# A nanobody against a Desulfovibrio PilZ domain-containing protein

## The starting design and its footprint

The starting design was a 125-residue nanobody that sat on a patch of β-strands in a PilZ domain-containing protein from Desulfovibrio. All structures and outcomes here came from a structural model, and are plausible predictions that no experiment has checked.

Target sequence: MPNRRKRSRVFGAYEGMLEVRGVPWPVRTRDISLKGALIVASPAPPLKERCVLSIPLADDVLLRMEGIIVRVGQSDIAMDFTAMDEETYGHLARLVRLRAENADAIDREELSEPFA

Starting nanobody: QVQLQESGGGLVQAGGSLRLSCAASGRTSSIKAMGWFRQAPGKEREFVAAIWLIFNLTKYVDSVKGRFTISRDNSKNTVYLEMNSLKPEDTAVYYCGASRSLLSITQDPDEIDYWGQGTQVTVSS

Computed backbone of the complex, before any changes:
Amino acid sequence: MPNRRKRSRVFGAYEGMLEVRGVPWPVRTRDISLKGALIVASPAPPLKERCVLSIPLADDVLLRMEGIIVRVGQSDIAMDFTAMDEETYGHLARLVRLRAENADAIDREELSEPFA
Amino acid sequence: QVQLQESGGGLVQAGGSLRLSCAASGRTSSIKAMGWFRQAPGKEREFVAAIWLIFNLTKYVDSVKGRFTISRDNSKNTVYLEMNSLKPEDTAVYYCGASRSLLSITQDPDEIDYWGQGTQVTVSS
Repeated sequence: MPNRRKRSRVFGAYEGMLEVRGVPWPVRTRDISLKGALIVASPAPPLKERCVLSIPLADDVLLRMEGIIVRVGQSDIAMDFTAMDEETYGHLARLVRLRAENADAIDREELSEPFA
Repeated sequence: QVQLQESGGGLVQAGGSLRLSCAASGRTSSIKAMGWFRQAPGKEREFVAAIWLIFNLTKYVDSVKGRFTISRDNSKNTVYLEMNSLKPEDTAVYYCGASRSLLSITQDPDEIDYWGQGTQVTVSS
């Protein structure tokens, strides 16, 4: 009954740039999926603002996700993605899949040690 | 590792200009941001300006906005600080910093990965 692995968002701290009204802010993600991101930001940008999240990856790959701020918490914000090109989507999908596979591998190692 | 070498410091009269350079060498491919900091005697090192190499974006401390300009060459291995309309309160040792993080260059000097040895800027009244 390992249904938690099927619903997991990929957890990871990716550094990036969040642009709101033309003002760039270096940020770190707390969580990222194909539909959005939780972003560590202080001070928080305004709720309902349109924004662009850019994440540089290895080999000169730059993810670019347009979106909107849908929740502002004490130390993080939630951004829903509204647009990205096919190249960004492909890289993001691969990233999400790889992080999910790594999380499953880590969980199995932890469980096997206590139950061995 | 990365080595940083500053140059261009000196003595200048108030209202004058200087151009600082910071050349990075070594394994520079992991550097995401570079910046300038300054330290006056008896004070802590303070942020002056930063440039994010991938995004070609810049930020400045409020006290130098409109007077200082950070830029880079096309190689991304050399960063400049054009300092105009210099004031006596700009007198300090200026340090180049380089970071493998997008966040640390403006937030925490203790998390900067590489520092140069500094170049003295003295602005006489």

Residues are numbered sequentially along each chain, without an antibody numbering scheme. In the binder's CDR2, Trp52 lay against the target's Met17 and Pro26, and Ile54 against its Pro56. The binder's Phe55 covered the target's Met17, Ser54, Pro56 and Leu62. Leu57, in the same loop, met the target's Met17 and Pro24, while Lys59 hydrogen-bonded to the backbone of that proline.

In CDR3, Ser101 and the backbone of Leu102 both hydrogen-bonded to the target's Glu15. The Leu102 side chain rested on the target's Glu15, Gly16 and Pro56, and the neighbouring Leu103 reached across the target's Glu15, Pro26, Val27 and Arg28.

Each variant was made from the incumbent, the best design up to that point, and compared with it. All swaps were in the binder.

## The surface around the target's Glu15

The Trp52→Arg, Leu102→Asp variant was predicted to lose much of its affinity for the target. The model could not place it reliably, so only the old contacts offered clues. Trp52 had covered the target's nonpolar Met17 and Pro26, and Leu102 had lain against its Glu15, Gly16 and Pro56. Both swaps put a charge where a hydrophobic side chain had been, and the aspartate may also have been repelled by Glu15.

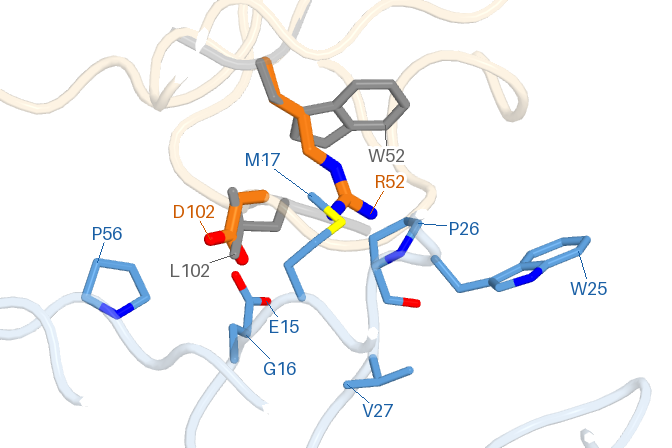
Trp52→Arg and Leu102→Asp laid onto the earlier design's pose, with old side chains in gray, new ones in orange and target residues, including Glu15, Met17, Pro26 and Pro56, in blue. Here and below, any dashes link polar atoms that lie close in one sampled model; the discussion ignores those that don't recur across predictions.

In the Ser101→Lys, Leu103→Phe variant, predicted recognition of the target was far poorer, and no dependable pose emerged. Lysine might seem a natural partner for the target's Glu15, but it is much longer than the serine that had bonded there. A rigid phenyl ring may also have fitted badly in the space by the target's Pro26, Val27 and Arg28.

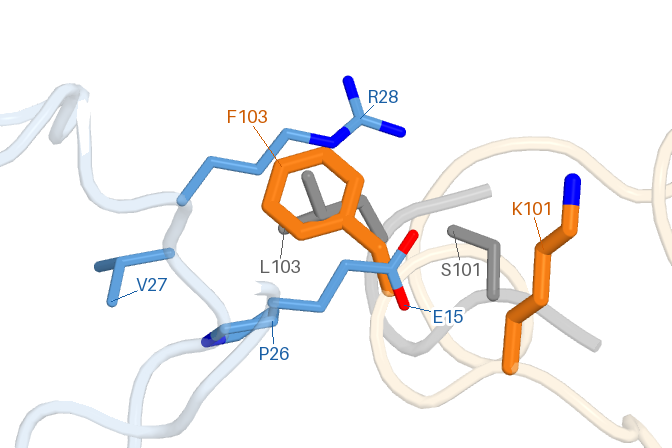
Ser101→Lys and Leu103→Phe beside the target's Glu15, Pro26, Val27 and Arg28.

With Leu102→Thr and Thr106→Ile, the modelled interaction suffered badly, and the binder's position became uncertain. Thr106 had only grazed the target's Pro26, so there was little contact to lose at that site. The likelier cost lay at 102, where a short, polar threonine may have failed to cover the target's Gly16 and Pro56, though the swaps were not separated.

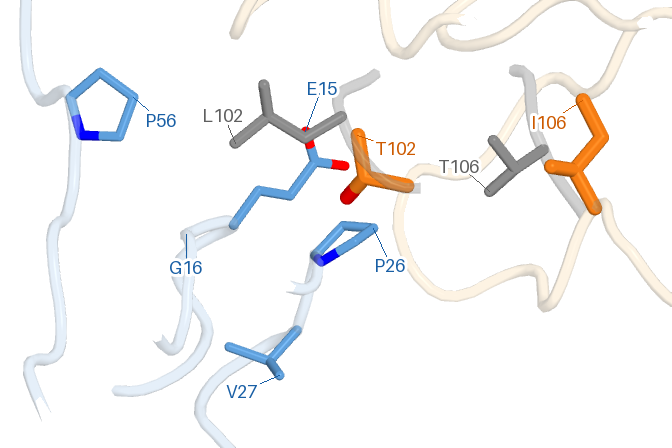
Leu102→Thr and Thr106→Ile with the target's Glu15, Gly16, Pro26 and Pro56.

Carrying Leu102→Trp and Leu103→Thr, the binder was expected to interact far more weakly than the incumbent, which was still the starting design. No convincing complex was found. Tryptophan may have been too bulky for the site by the target's Gly16, while threonine brought a hydroxyl toward its nonpolar Pro26 and Val27.

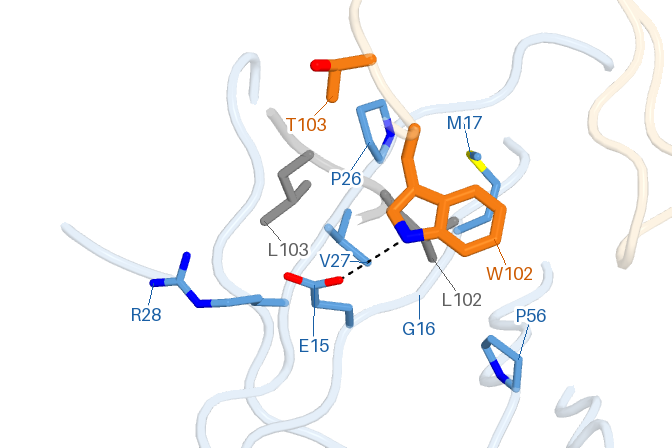
Leu102→Trp and Leu103→Thr near the target's Glu15, Gly16, Pro26, Val27 and Pro56.

## The target's Trp25 and Pro26

For Leu103→Val with Thr106→Leu, the predicted binding outlook was positive. The shorter Val103 kept the target's Pro26 and Val27 but no longer reached its charged Glu15 and Arg28. Where Thr106 had just brushed the target's Pro26, Leu106 settled against both that proline and Trp25. The pair plausibly gained by concentrating aliphatic side chains on nonpolar surface, although their separate shares were unknown. This variant became the incumbent, and both swaps were carried forward.

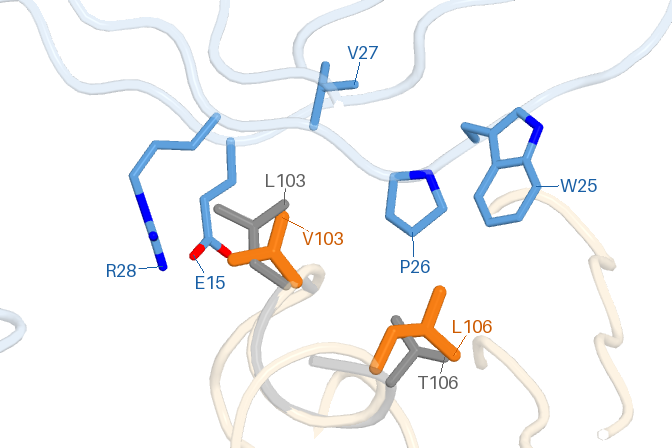
Leu103→Val and Thr106→Leu, with the old binder laid onto the new pose, beside the target's Glu15, Trp25, Pro26, Val27 and Arg28.

The Ile54→Thr, Leu106→Asp variant was, by the model, probably a much worse binder, and it had no trustworthy pose. Ile54 had rested on the target's Pro56, and Leu106 on its Trp25 and Pro26. These rings offer mostly carbon surface, so a hydroxyl or carboxylate placed against them would probably shed water with little in return.

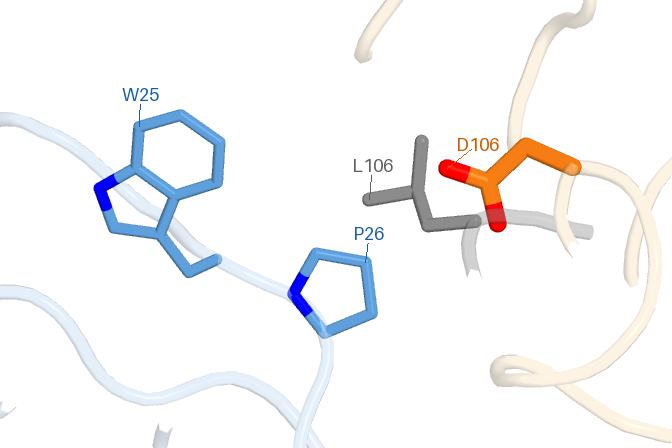
Leu106→Asp next to the target's Trp25 and Pro26.

## The stretch from the target's Pro56 to Glu15

The Phe55→Trp, Leu102→Trp variant was computed to lose a great deal of affinity, and could not be placed with any certainty. Both original residues had touched the target's Pro56, so two indole rings may have crowded the same area. The result echoed the earlier variant containing Trp102, again without isolating that swap.

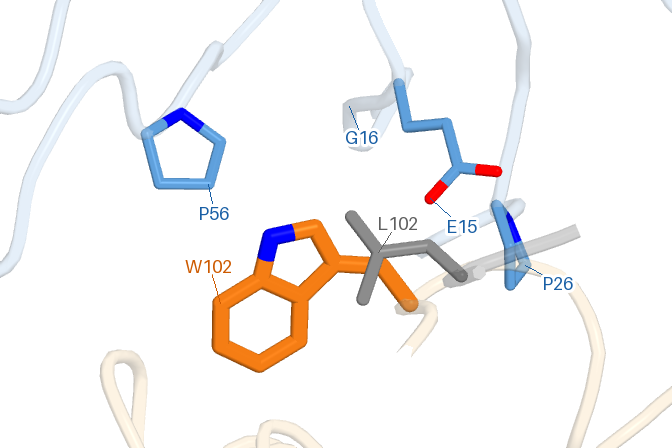
Leu102→Trp with the target's Glu15, Gly16, Pro26 and Pro56.

In the Phe55→Leu, Leu102→Val variant, modelled recognition was also far poorer. Leu55 held on to the target's Met17 and Leu62 but lost its Ser54 and Pro56. Val102 kept the backbone hydrogen bond and the packing at the target's Glu15 and Gly16, yet fell short of Pro56 too. Elsewhere in the binder, Ile54 left that same proline and Leu106 left the target's Trp25. The smaller side chains appeared to uncover Pro56 and loosen the fit more widely.

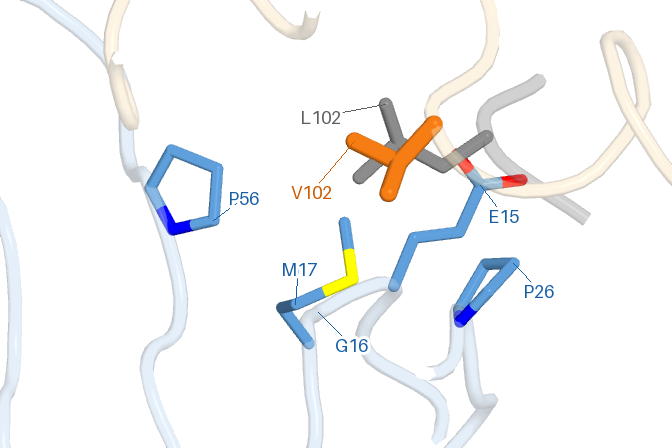
Leu102→Val near the target's Glu15, Gly16 and Pro56.

The predicted interaction between the target and the Ser101→Tyr, Ser104→Gln variant suffered heavily, leaving no credible pose. Ser104 had made no lasting contact, whereas Ser101 had hydrogen-bonded to the target's Glu15. Tyrosine also carries a hydroxyl, but much farther from the backbone, and probably could not reproduce that geometry.

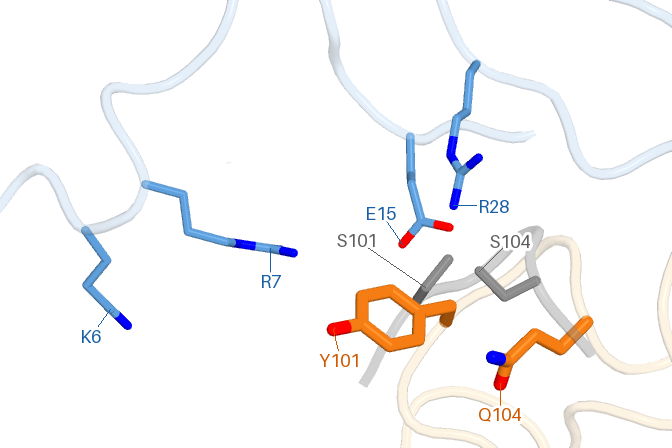
Ser101→Tyr and Ser104→Gln with the target's Lys6, Arg7, Glu15 and Arg28.

Carrying Ile54→Val and Glu111→Trp, the binder formed an interaction predicted to be weaker than the incumbent's. Val54 still touched the target's Pro56, neither residue at 111 engaged the target consistently, and the binder's Phe55 even picked up the target's Gly16. The contacts did not explain the decline.

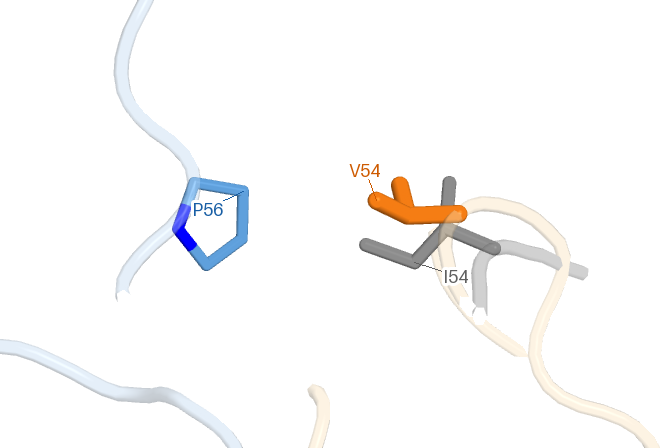
Ile54→Val against the target's Pro56.

## The target's strand from Pro24 to Arg28

The computed outlook for Leu57→Tyr with Ser101→Pro was strongly negative, and the model settled on no clear pose. Proline removed the hydroxyl available to the target's Glu15 and would have constrained the CDR3 backbone. Tyrosine may have been too large for the place leucine had occupied by the target's Met17 and Pro24.

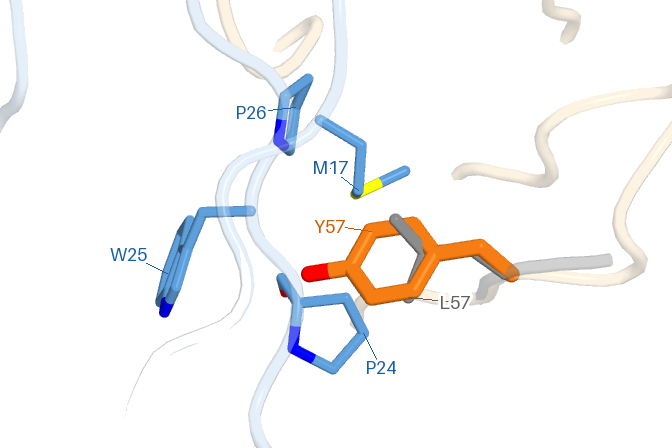
Leu57→Tyr laid onto the earlier design's pose, near the target's Met17, Pro24, Trp25 and Pro26.

The Arg100→Trp, Val103→Tyr variant was modelled as probably a far worse binder, again without a reliable placement. Arg100 had no persistent target contact, though replacing it could have altered the loop. Val103 had sat on the target's Pro26 and Val27. As with the earlier phenylalanine, an aromatic ring at 103 may have needed more room than the site offered.

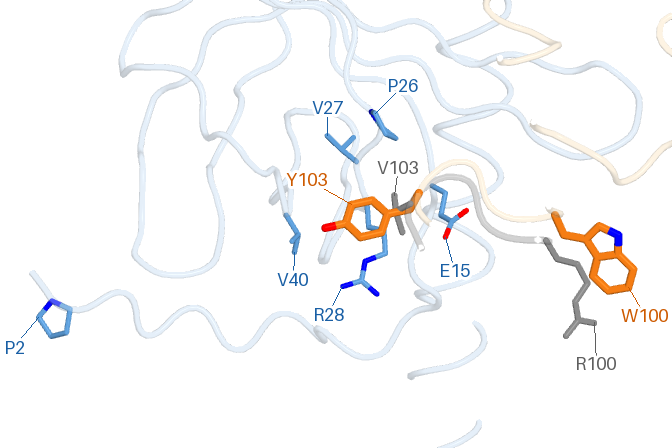
Arg100→Trp and Val103→Tyr with the target's Glu15, Pro26, Val27 and Arg28.

The Val103→Leu, Leu106→Ile variant was predicted to lose affinity. The restored Leu103 once more reached the target's Glu15 and Arg28 as well as Pro26 and Val27. Ile106 kept the target's Pro26 but lost Trp25, and the binder's Lys59 lost its hydrogen bond to the backbone of the target's Pro24. The longer side chain at 103 may have shifted the binder along this strand, giving up more than it gained.

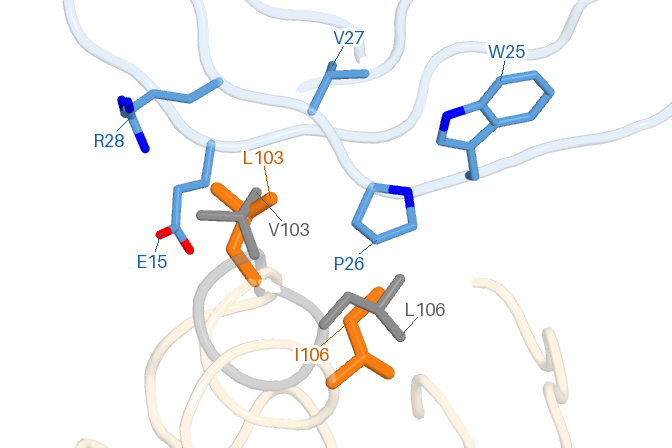
Val103→Leu and Leu106→Ile beside the target's Glu15, Trp25, Pro26, Val27 and Arg28.

In the Leu57→Val, Glu111→Ala variant, predicted recognition of the target was better. Val57 kept the target's Pro24 and gave up Met17, which the binder's Trp52 and Phe55 still covered. Position 111 remained without a stable contact. The contacts gave no clear reason for the gain, though a smaller residue at 57 may have eased crowding, or the lost charge may have acted indirectly. Both swaps were kept, and this became the incumbent.

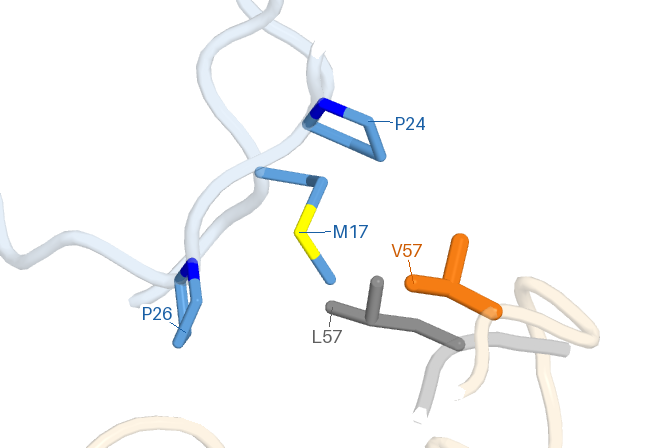
Leu57→Val with the target's Met17, Pro24 and Pro26.

## The target's Met17 and the neighbouring surface

With Phe55→Trp and Val57→Phe, the computed interaction suffered severely. Trp55 kept all of phenylalanine's partners and added the target's Gly16, while Phe57 touched the target's Met17 as well as Pro24. Wider contact thus did not mean better predicted binding. The larger rings may have competed for space around Met17, but the contacts alone did not account for the loss.

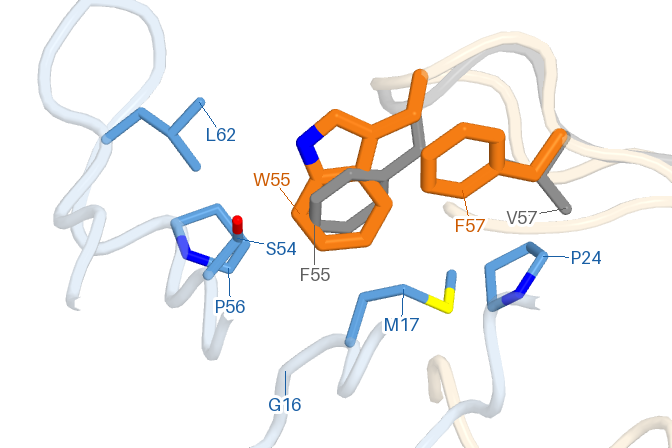
Phe55→Trp and Val57→Phe around the target's Gly16, Met17, Pro24, Ser54, Pro56 and Leu62.

Carrying Ser101→Tyr and Leu102→Ile, the binder was expected to hold the target far more weakly than the incumbent. Tyr101 only skimmed the target's Glu15, and serine's hydrogen bond was gone. Ile102 retained leucine's contacts, including the backbone bond, and added the target's Pro26. The binder's Val57 gained the target's Met17 and its Val103 formed a backbone hydrogen bond to Glu15, but its Leu106 slipped off the target's Trp25. The additions apparently did not offset the losses, in keeping with the earlier Tyr101 variant.

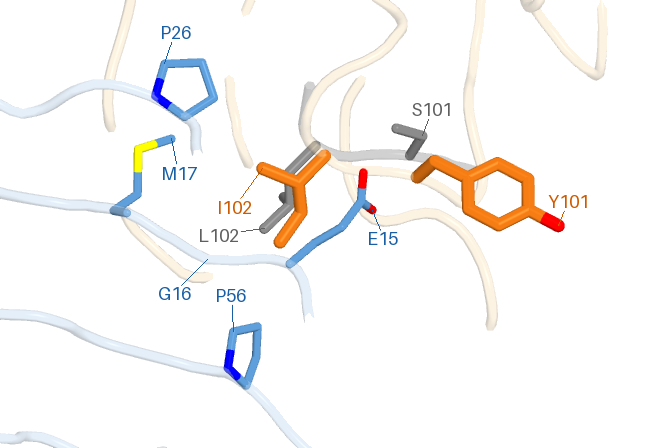
Ser101→Tyr and Leu102→Ile near the target's Glu15, Gly16, Met17, Pro26 and Pro56.

For Asn56→Gly with Leu106→Ile, the predicted binding outlook was roughly neutral, and the incumbent stayed. The binder's position 56 had no sustained target contact in either form. Ile106 covered the target's Trp25 and Pro26 just as leucine had. Isoleucine therefore seemed acceptable alongside Val103, which suggested, without proving, that the earlier decline with Val103→Leu and Leu106→Ile depended on the leucine at 103.

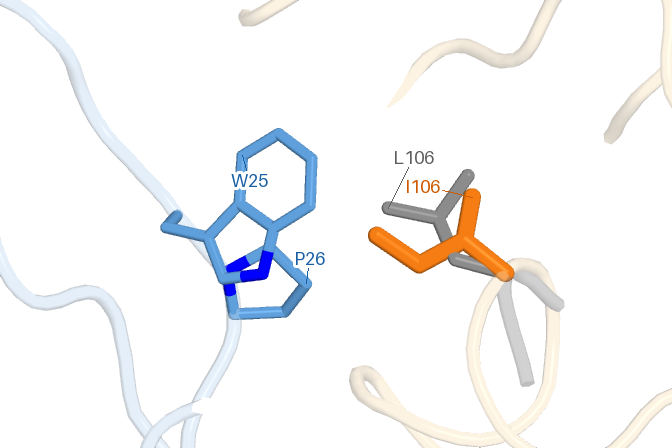
Leu106→Ile against the target's Trp25 and Pro26.

## The complete interface

The best design overall carried Leu57→Val, Leu103→Val, Thr106→Leu and Glu111→Ala. It was predicted to bind far better than the starting design, although the model was only moderately sure of its interface.

Final nanobody: QVQLQESGGGLVQAGGSLRLSCAASGRTSSIKAMGWFRQAPGKEREFVAAIWLIFNVTKYVDSVKGRFTISRDNSKNTVYLEMNSLKPEDTAVYYCGASRSLVSILQDPDAIDYWGQGTQVTVSS

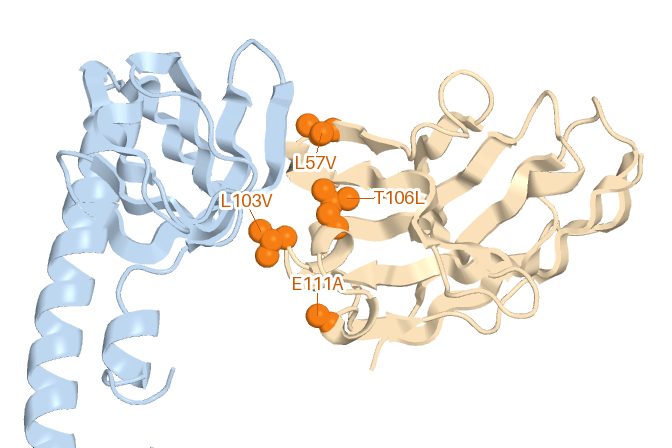
The whole final complex, with the target in pale blue, the binder in pale orange and the side chains that differ from the start as orange spheres.

## What the target wants from a binder

The predictions favored closely fitted hydrophobic side chains with a few hydrogen bonds. In CDR2, that meant Trp52 over the target's Met17 and Pro26, Ile54 on its Pro56, Phe55 spanning its Met17, Ser54, Pro56 and Leu62, and a compact Val57 on its Pro24. The binder's Lys59 bonded to the backbone of the target's Pro24 and, in the final design, also lay against its Trp25.

In CDR3, they favored the small hydroxyl of Ser101 for the target's Glu15, and Leu102 to bond to that glutamate through its backbone while reaching the target's Gly16 and Pro56. Valine suited position 103, over the target's Pro26 and Val27, and leucine or isoleucine suited 106, over its Trp25 and Pro26.

The model disfavored variants that put charged or polar groups at the binder's hydrophobic positions, added aromatic bulk at 55, 57, 102 or 103, shrank 55 and 102 together, or replaced Ser101. Because every variant combined swaps, these preferences were inferred from pairs and were less certain for any single residue.